Mutations in a minibinder against a DUF2794 protein

The starting design was a 94-residue minibinder that laid its third strand alongside a strand of its target, a DUF2794 domain-containing protein from Alphaproteobacteria. All structures and binding outcomes here were computed, not measured.

Target: MSERFDSKKGDVFPFSPTRSPGRPVPIVSFDRRELALILNVYGRKVAAGEWRDYALDFGRERAMFSIYQRTSERPLFVVEKNPKLARRQGQYMVLGSDGRVLKRGHELSSVLRILDPQLHVVR

Starting design: SNEYEVPPGVLLTDDIEVTIEDKYGSTHTIRGNRIILRGSGENFNPAHVDEGAFLLRAALQSADAAEAVAKMKKINPDVARKFAKKIREKIAEQ

Folding the sequences together gives this model.
């Protein structure tokens, strides 16, 4: 019969959080409502044969949804969220294939209308 | 020139690449100091993309969260566990 102090097995000693001054740098992402708006536009454009591939890219300063045509390594459009710009011209933007900002604003649905004028926002 | 910065609190490097295939055949690639989910409009289903994005957000939170989501969504939990473990190791090295 071996006896162990396994009653503390749930306790982890990787570090002491109260003594660690470092904090994780947050990753910017699209929330569920934002992603639903983007995917609604993307889905319609794919069904229409205008767009083909995508990439979601979550980084330290921005989140990006890149839209591709199959023959290009460069995206046709990029939908971007940059929270640092929320108090300026708006945290949402759409970029063109040359990296130029085509539309920027505070509301994602409004910015997305440059890509899809049929976009409707349910109240 | 479109290189991204390595965030001070994010431990991923350009030589770290993890690919997770979900139950719908879509792949989710995480590389460097950012999270990239790639997919195709062929057989597009927005619920599948949302599920993949949910998994990726869970992996950023913890290894346990990533593994739990992977098991629930029938995604390879070993890949999800290895990815989350790598993230924890990189964070601990800071």
């Amino acid at each position: 019969m071996s006896e162990r102090f396994d009653s503390k097995k749930g306790d982890v000693f990787p570090f002491s959080p109260t003594r660690s001054p470092g904090r994780p740098v947050p990753i910017v992402s699209f929330d569920r409502r934002e992603l639903a708006l983007i995917l609604n536009v993307y889905g319609r454009k794919v069904a229409a044969g205008e767009w083909r591939d995508y990439a979601l890219d979550f980084g330290r300063e921005r989140a990006m949804f890149s839209i591709y045509q199959r023959t290009s390594e460069r995206p046709l459009f990029v939908v971007e969220k940059n929270p640092k710009l929320a108090r300026r011209q708006g945290q949402y933007m759409v970029l063109g294939s040359d990296g130029r900002v085509l539309k920027r604003g505070h509301e994602l649905s409004s910015v997305l209308r440059i890509l899809d004028p049929q976009l409707h926002v349910v109240r | 020139s479109n290189e991204y910065e390595v965030p001070p609190g994010v431990l991923l490097t350009d030589d770290i690449e993890v690919t997770i295939e979900d139950k719908y055949g879509s792949t989710h690639t995480i590389r460097g100091n950012r999270i990239i989910l790639r997919g195709s409009g062929e057989n597009f289903n927005p619920a599948h993309v949302d599920e993949g994005a949910f998994l990726l957000r869970a992996a950023l939170q913890s290894a346990d969260a990533a593994e739990a989501v992977a098991k629930m969504k029938k995604i390879n939990p070993d890949v999800a566990r290895k990815f989350a473990k790598k993230i924890r190791e990189k964070i601990a090295e800071q």

Binder L37 and G39 made backbone hydrogen bonds with target L56 and Y54, respectively. In the following loop, binder F44 lay against target L39, Y42 and G43, while the binder's first helix covered target L39, Y54, F58 and I27. Each design was made by mutating the current lead, initially this binder.

Design 1 carried L37A, shortening a strand leucine that rested on target Y54 and L56. The result was a looser predicted binder than the current lead. No reliable pose emerged, but alanine probably left this hydrophobic patch poorly covered.

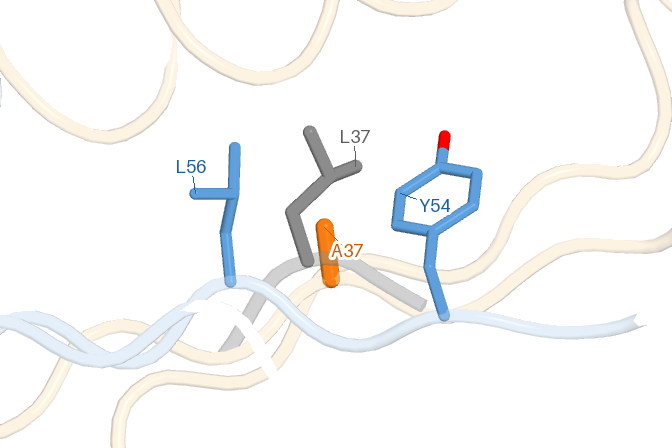
L37A laid onto the earlier pose near target Y54 and L56, with the old side chain gray, the new one orange and target residues blue. Throughout, dashed lines are the polar contacts of just the one model drawn; only those that persist from model to model count as bonds in the text.

Design 2, G9T+R34N, changed a loop glycine with no lasting target contact and a strand arginine salt-bridged to target D57. Binding was predicted to stay about the same. The pose shifted, and binder N34 hydrogen-bonded to and lay against target D57, perhaps compensating for the lost charge pair.

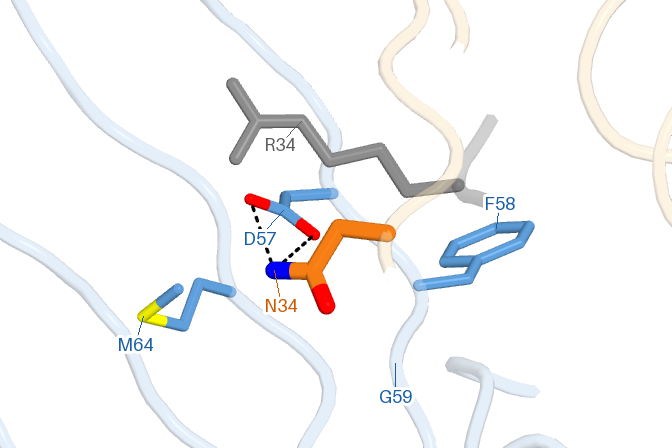
R34N with target D57, F58, G59 and M64.

Design 3, D50E+F54D, altered the first helix, where binder D50 grazed target R32 and L35 and binder F54 had no consistent partner. This variant was modelled as a stronger binder and became the current lead. In a shifted pose, binder D54 formed a salt bridge with target R32, binder E50 brushed target L35, A36 and L39, and binder R57 met target D31. The charge pairing may have helped, though neither mutation was tested alone.

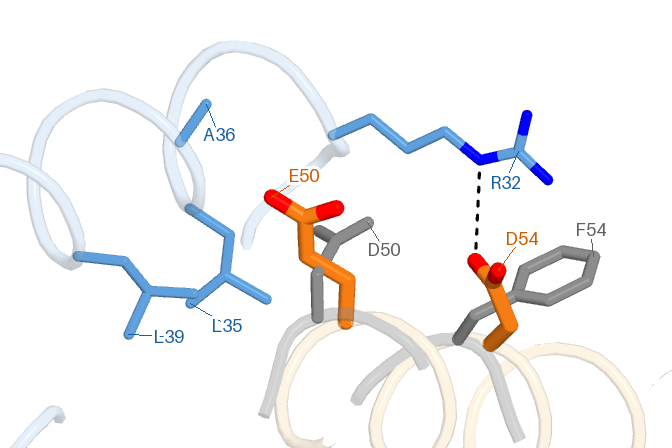
D50E+F54D near target R32, L35, A36 and L39, with the old binder laid onto the new pose.

Design 4, D64T, replaced a loop aspartate that had no regular contact with the target. The prediction was a large improvement, making this the current lead. Binder T64 found no stable partner either, but the pose moved: binder E50 gained a salt bridge to target R32, binder A53 settled against target F58, and binder R57 left target D31. The benefit was presumably indirect, perhaps through removing a charge or reshaping the loop.

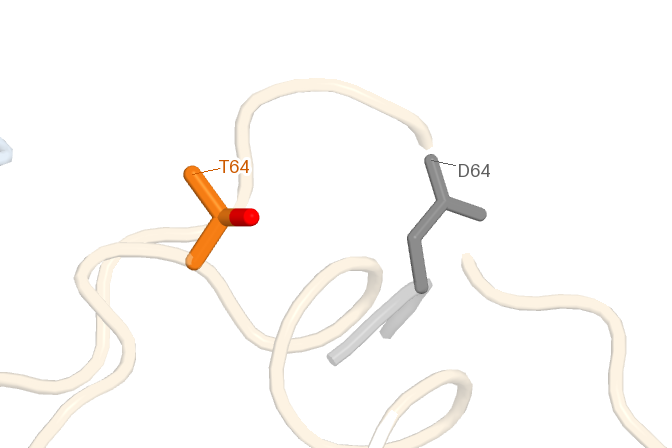
D64T, with the old binder laid onto the new pose and no target residue near enough to draw.

Design 5, V49W, enlarged a first-helix valine seated against target L39 and Y54. The mutation was predicted to disfavor binding strongly. The complex could not be modelled with confidence; the indole ring was probably too large for a space that suited valine.

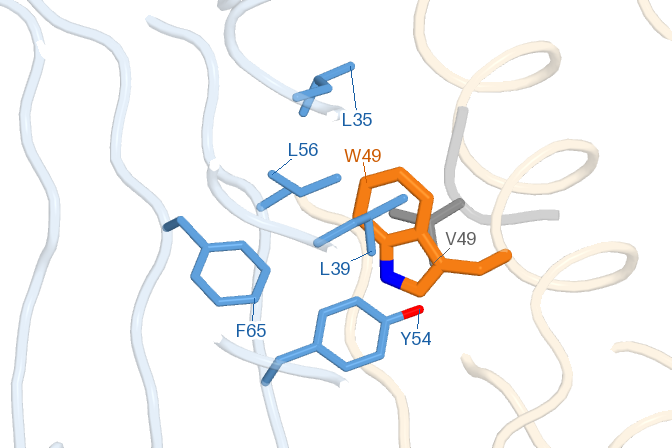
V49W with target L35, L39, Y54, L56 and F65.

Design 6, I35A+D54N, changed a strand isoleucine whose backbone bonded to target F58 and the aspartate paired with target R32. Introducing both raised predicted affinity greatly, and this became the current lead. Binder A35 kept the backbone bond, while binder positions 50 and 54 both lost their salt bridges to target R32. Those bridges were evidently dispensable, but the contacts did not explain the gain or reveal which mutation supplied it.

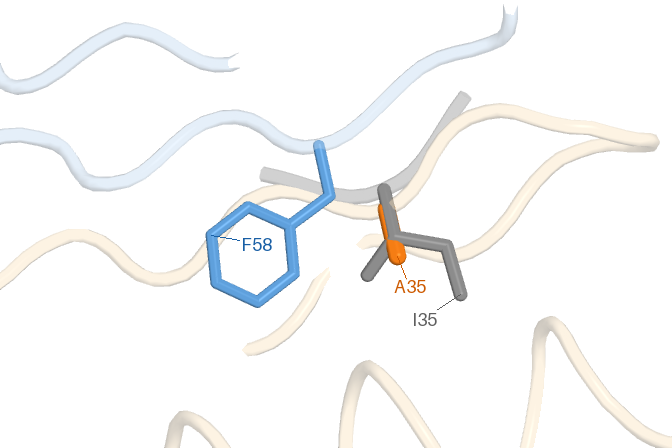
I35A near target F58, with the old binder laid onto the new pose.

Design 7, Q61S+V79L, changed residues in the first and third helices, neither engaged with the target. The resulting binder was modelled as about as tight as the current lead. Binder S61 only skimmed target P24 and binder L79 remained uninvolved, consistent with peripheral roles.

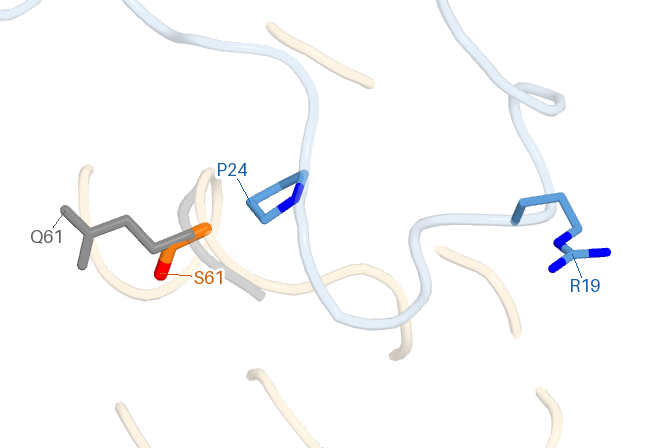
Q61S with target R19 and P24.

Design 8, N33G+P46L, replaced a loop asparagine lightly touching target I27, F58, G59 and R60, and a first-helix proline resting on target L39. The pair was predicted to leave binding essentially unchanged. Binder L46 kept the proline's contact, and target R60 gained a backbone hydrogen bond with binder G33 and a salt bridge with binder D14. Binder R57 lost its hydrogen bond to target S29, possibly offsetting those gains.

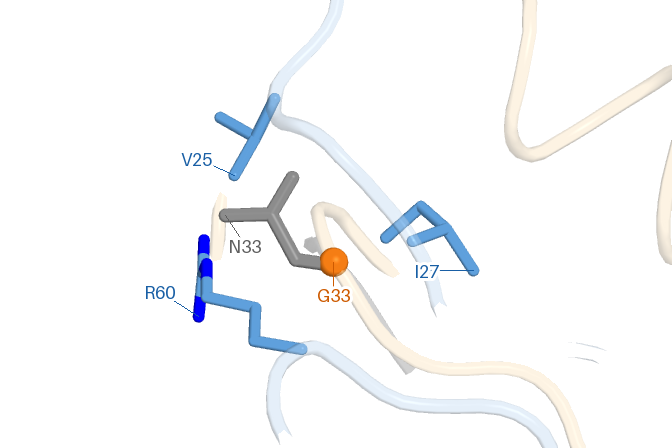
N33G with target V25, I27 and R60.

Design 9, N33H+A35Q, changed the same asparagine and the alanine bonded through its backbone to target F58. This variant was a weaker predicted binder than the current lead. Binder H33 leaned on target R60, and binder Q35 retained the backbone bond. Added bulk at this end of the strand may have fitted poorly, though either mutation could have been responsible.

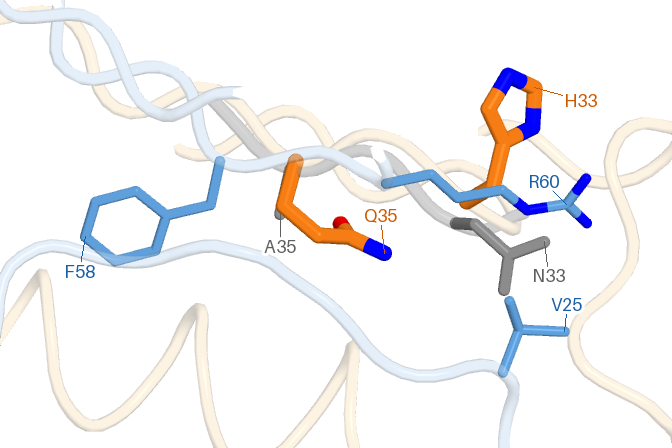
N33H+A35Q with target V25, F58 and R60.

Design 10, A63I+K71M, altered a loop alanine and a second-helix lysine, both without persistent target contacts. The prediction showed no real change from the current lead. Binder I63 reached target R23 and P24, binder N33 settled against target R60, and binder M71 stayed unengaged. Extra packing on these target loops apparently added little.

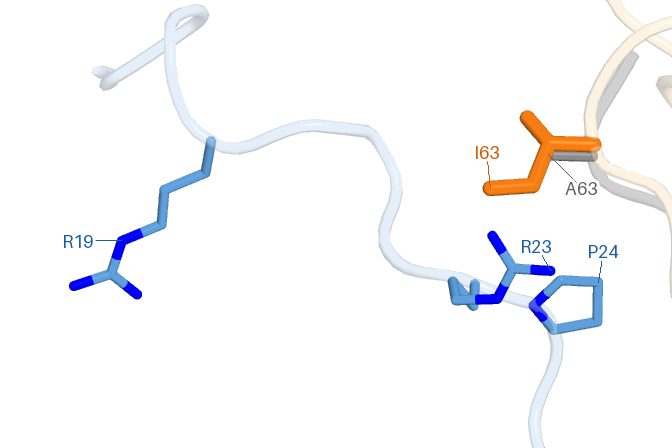
A63I with target R19, R23 and P24.

Design 11, N33G+S40R, changed the loosely contacting asparagine and a strand serine hydrogen-bonded to target D53. Together they had a roughly neutral influence on computed binding. Binder G33 made only glancing contacts, while binder R40 lay against target D53 but near the positive charge of target R52. That packing and a new backbone hydrogen bond from binder G41 to target D53 may have balanced the repulsion.

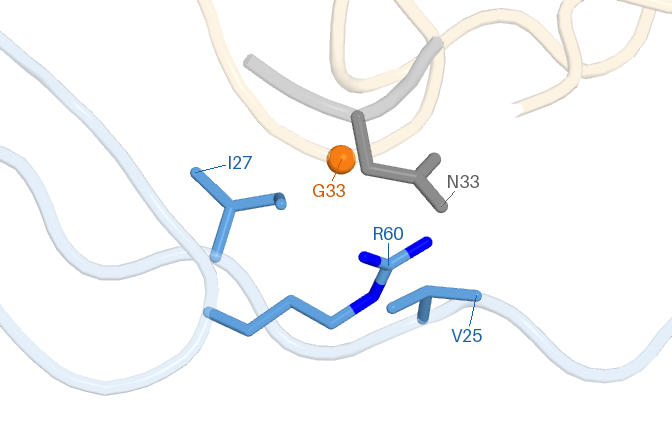
N33G with target V25, I27 and R60.

Design 12, N33Y+T64I, replaced that asparagine again, along with the loop threonine that had no fixed target partner. Introducing them lowered predicted affinity sharply. The pose shifted, with binder Y33 against target R60, binder I64 against target I27 and binder R34 against target D57. Either larger side chain may have drawn the binder into a poorer arrangement despite the added contacts.

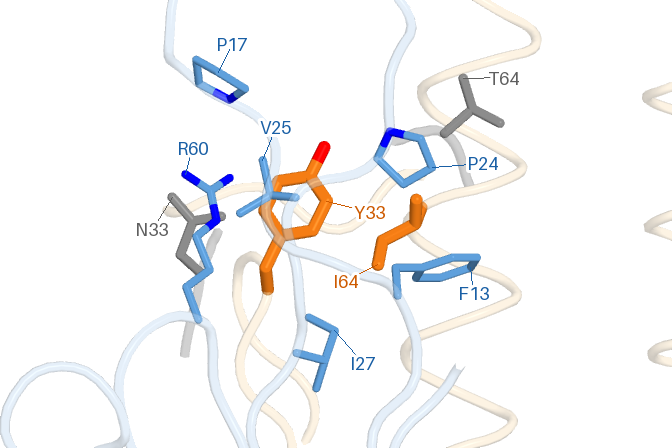
N33Y+T64I with target residues including P24, V25, I27 and R60.

Design 13, P8Y+F44I, changed a loop proline outside the interface and the phenylalanine covering target L39, Y42 and G43. The result was expected to bind about as tightly as the current lead. Binder Y8 remained unengaged; in a shifted pose, binder I44 met target Y42 and Y54, and binder P46 left target L39. A different hydrophobic side chain could apparently serve at position 44.

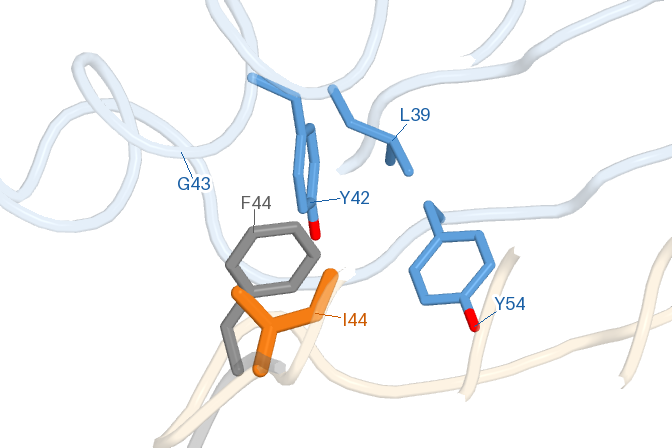
F44I with target L39, Y42, G43 and Y54.

Design 14, L60V+K71L, shortened a first-helix leucine lying on target I27 and F58 and replaced the uninvolved second-helix lysine. Predicted binding remained about level with the current lead. Binder V60 held only target I27 and binder L71 found no partner, suggesting that position 60 did not need to reach target F58.

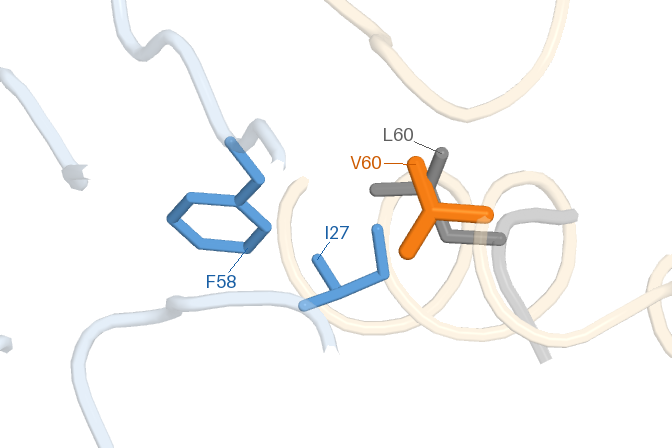
L60V with target I27 and F58.

Design 15, G9T+P46E, changed the unengaged loop glycine and the proline on target L39. This variant was modelled as a similarly effective binder. Binder T9 gained no lasting contact, binder E46 still met target L39, and binder N33 rested on target R60. Glutamate's methylene groups may have stood in for the proline ring.

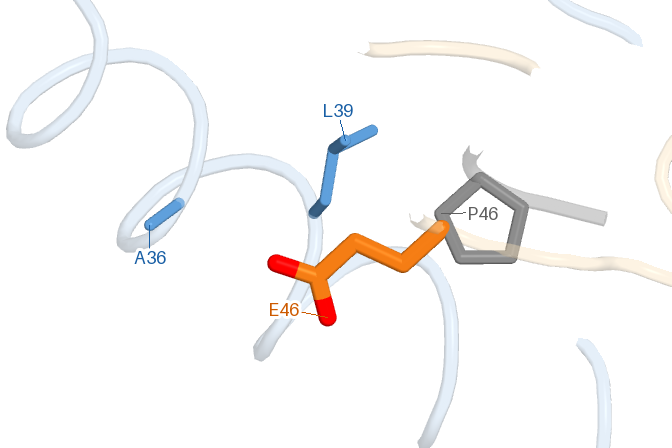
P46E with target A36 and L39.

Design 16, G39F+E67Y, replaced the strand glycine paired with target Y54 and a second-helix glutamate outside the interface. The prediction was a large regression from the current lead, with no dependable pose. A phenyl ring may have obstructed strand pairing, although the effect of G39F was not isolated.

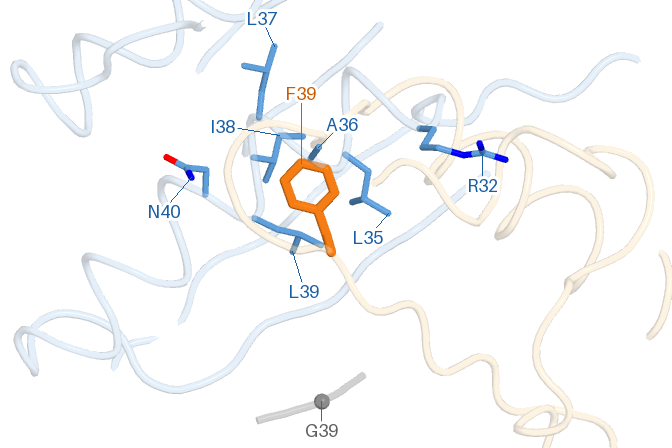
G39F laid onto the earlier pose, with target residues including R32, L35 and L39.

Design 17, G9F, placed an aromatic ring at the loop glycine that lacked a regular target partner. Introducing it kept predicted affinity about the same. Binder F9 formed no stable contact either, which probably explained the tolerance.

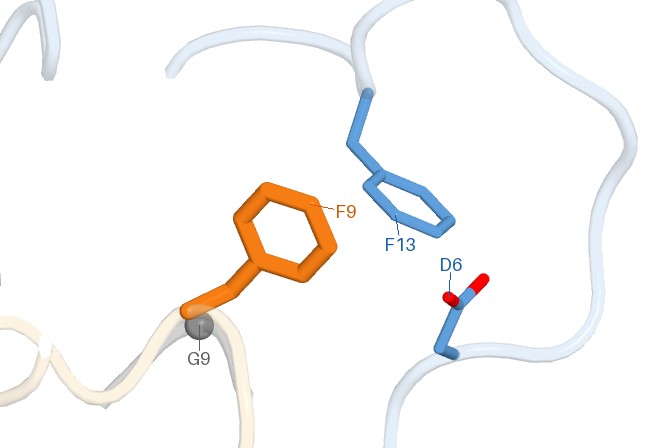
G9F with target D6 and F13, and the old binder laid onto the new pose.

The best overall was design 6, which carried I35A+D50E+F54N+D64T relative to the start. It was predicted to bind far better than the starting design, with a confidently modelled interface.

Final design: SNEYEVPPGVLLTDDIEVTIEDKYGSTHTIRGNRAILRGSGENFNPAHVEEGANLLRAALQSATAAEAVAKMKKINPDVARKFAKKIREKIAEQ

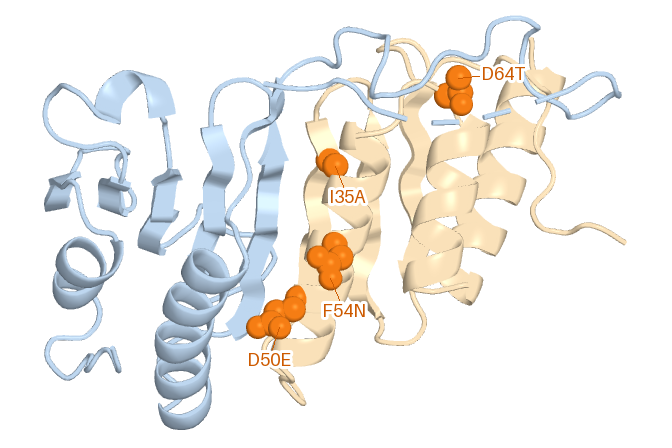
The final complex, with the target pale blue, the binder pale orange and side chains differing from the start as orange spheres.

The predictions favored a binder that paired backbones with the target's strand, through binder positions 35, 37, 39 and 41 opposite target F58, L56, Y54 and R52. Along it they favored leucine at 37 and, in paired mutations, alanine at 35 and glycine at 39. Arginine or asparagine at binder 34 could partner target D57. Hydrophobic binder side chains at 44, 49, 53, 56 and 60 covered the target surface from Y42 and L39 across to F58 and I27, with compact valine suiting 49, while binder R57 hydrogen-bonded to target S29 and the F30 backbone. Threonine was strongly preferred to aspartate at binder 64, despite having no lasting contact.

The predictions argued against trimming binder L37 to alanine or putting tryptophan at 49 and, less certainly, against bulky residues at 33, 35 and 39 or isoleucine at 64. Salt bridges to target R32 appeared optional, and added contacts with the target's loops seemed to matter less than preserving the paired strands and the hydrophobic fit beside them.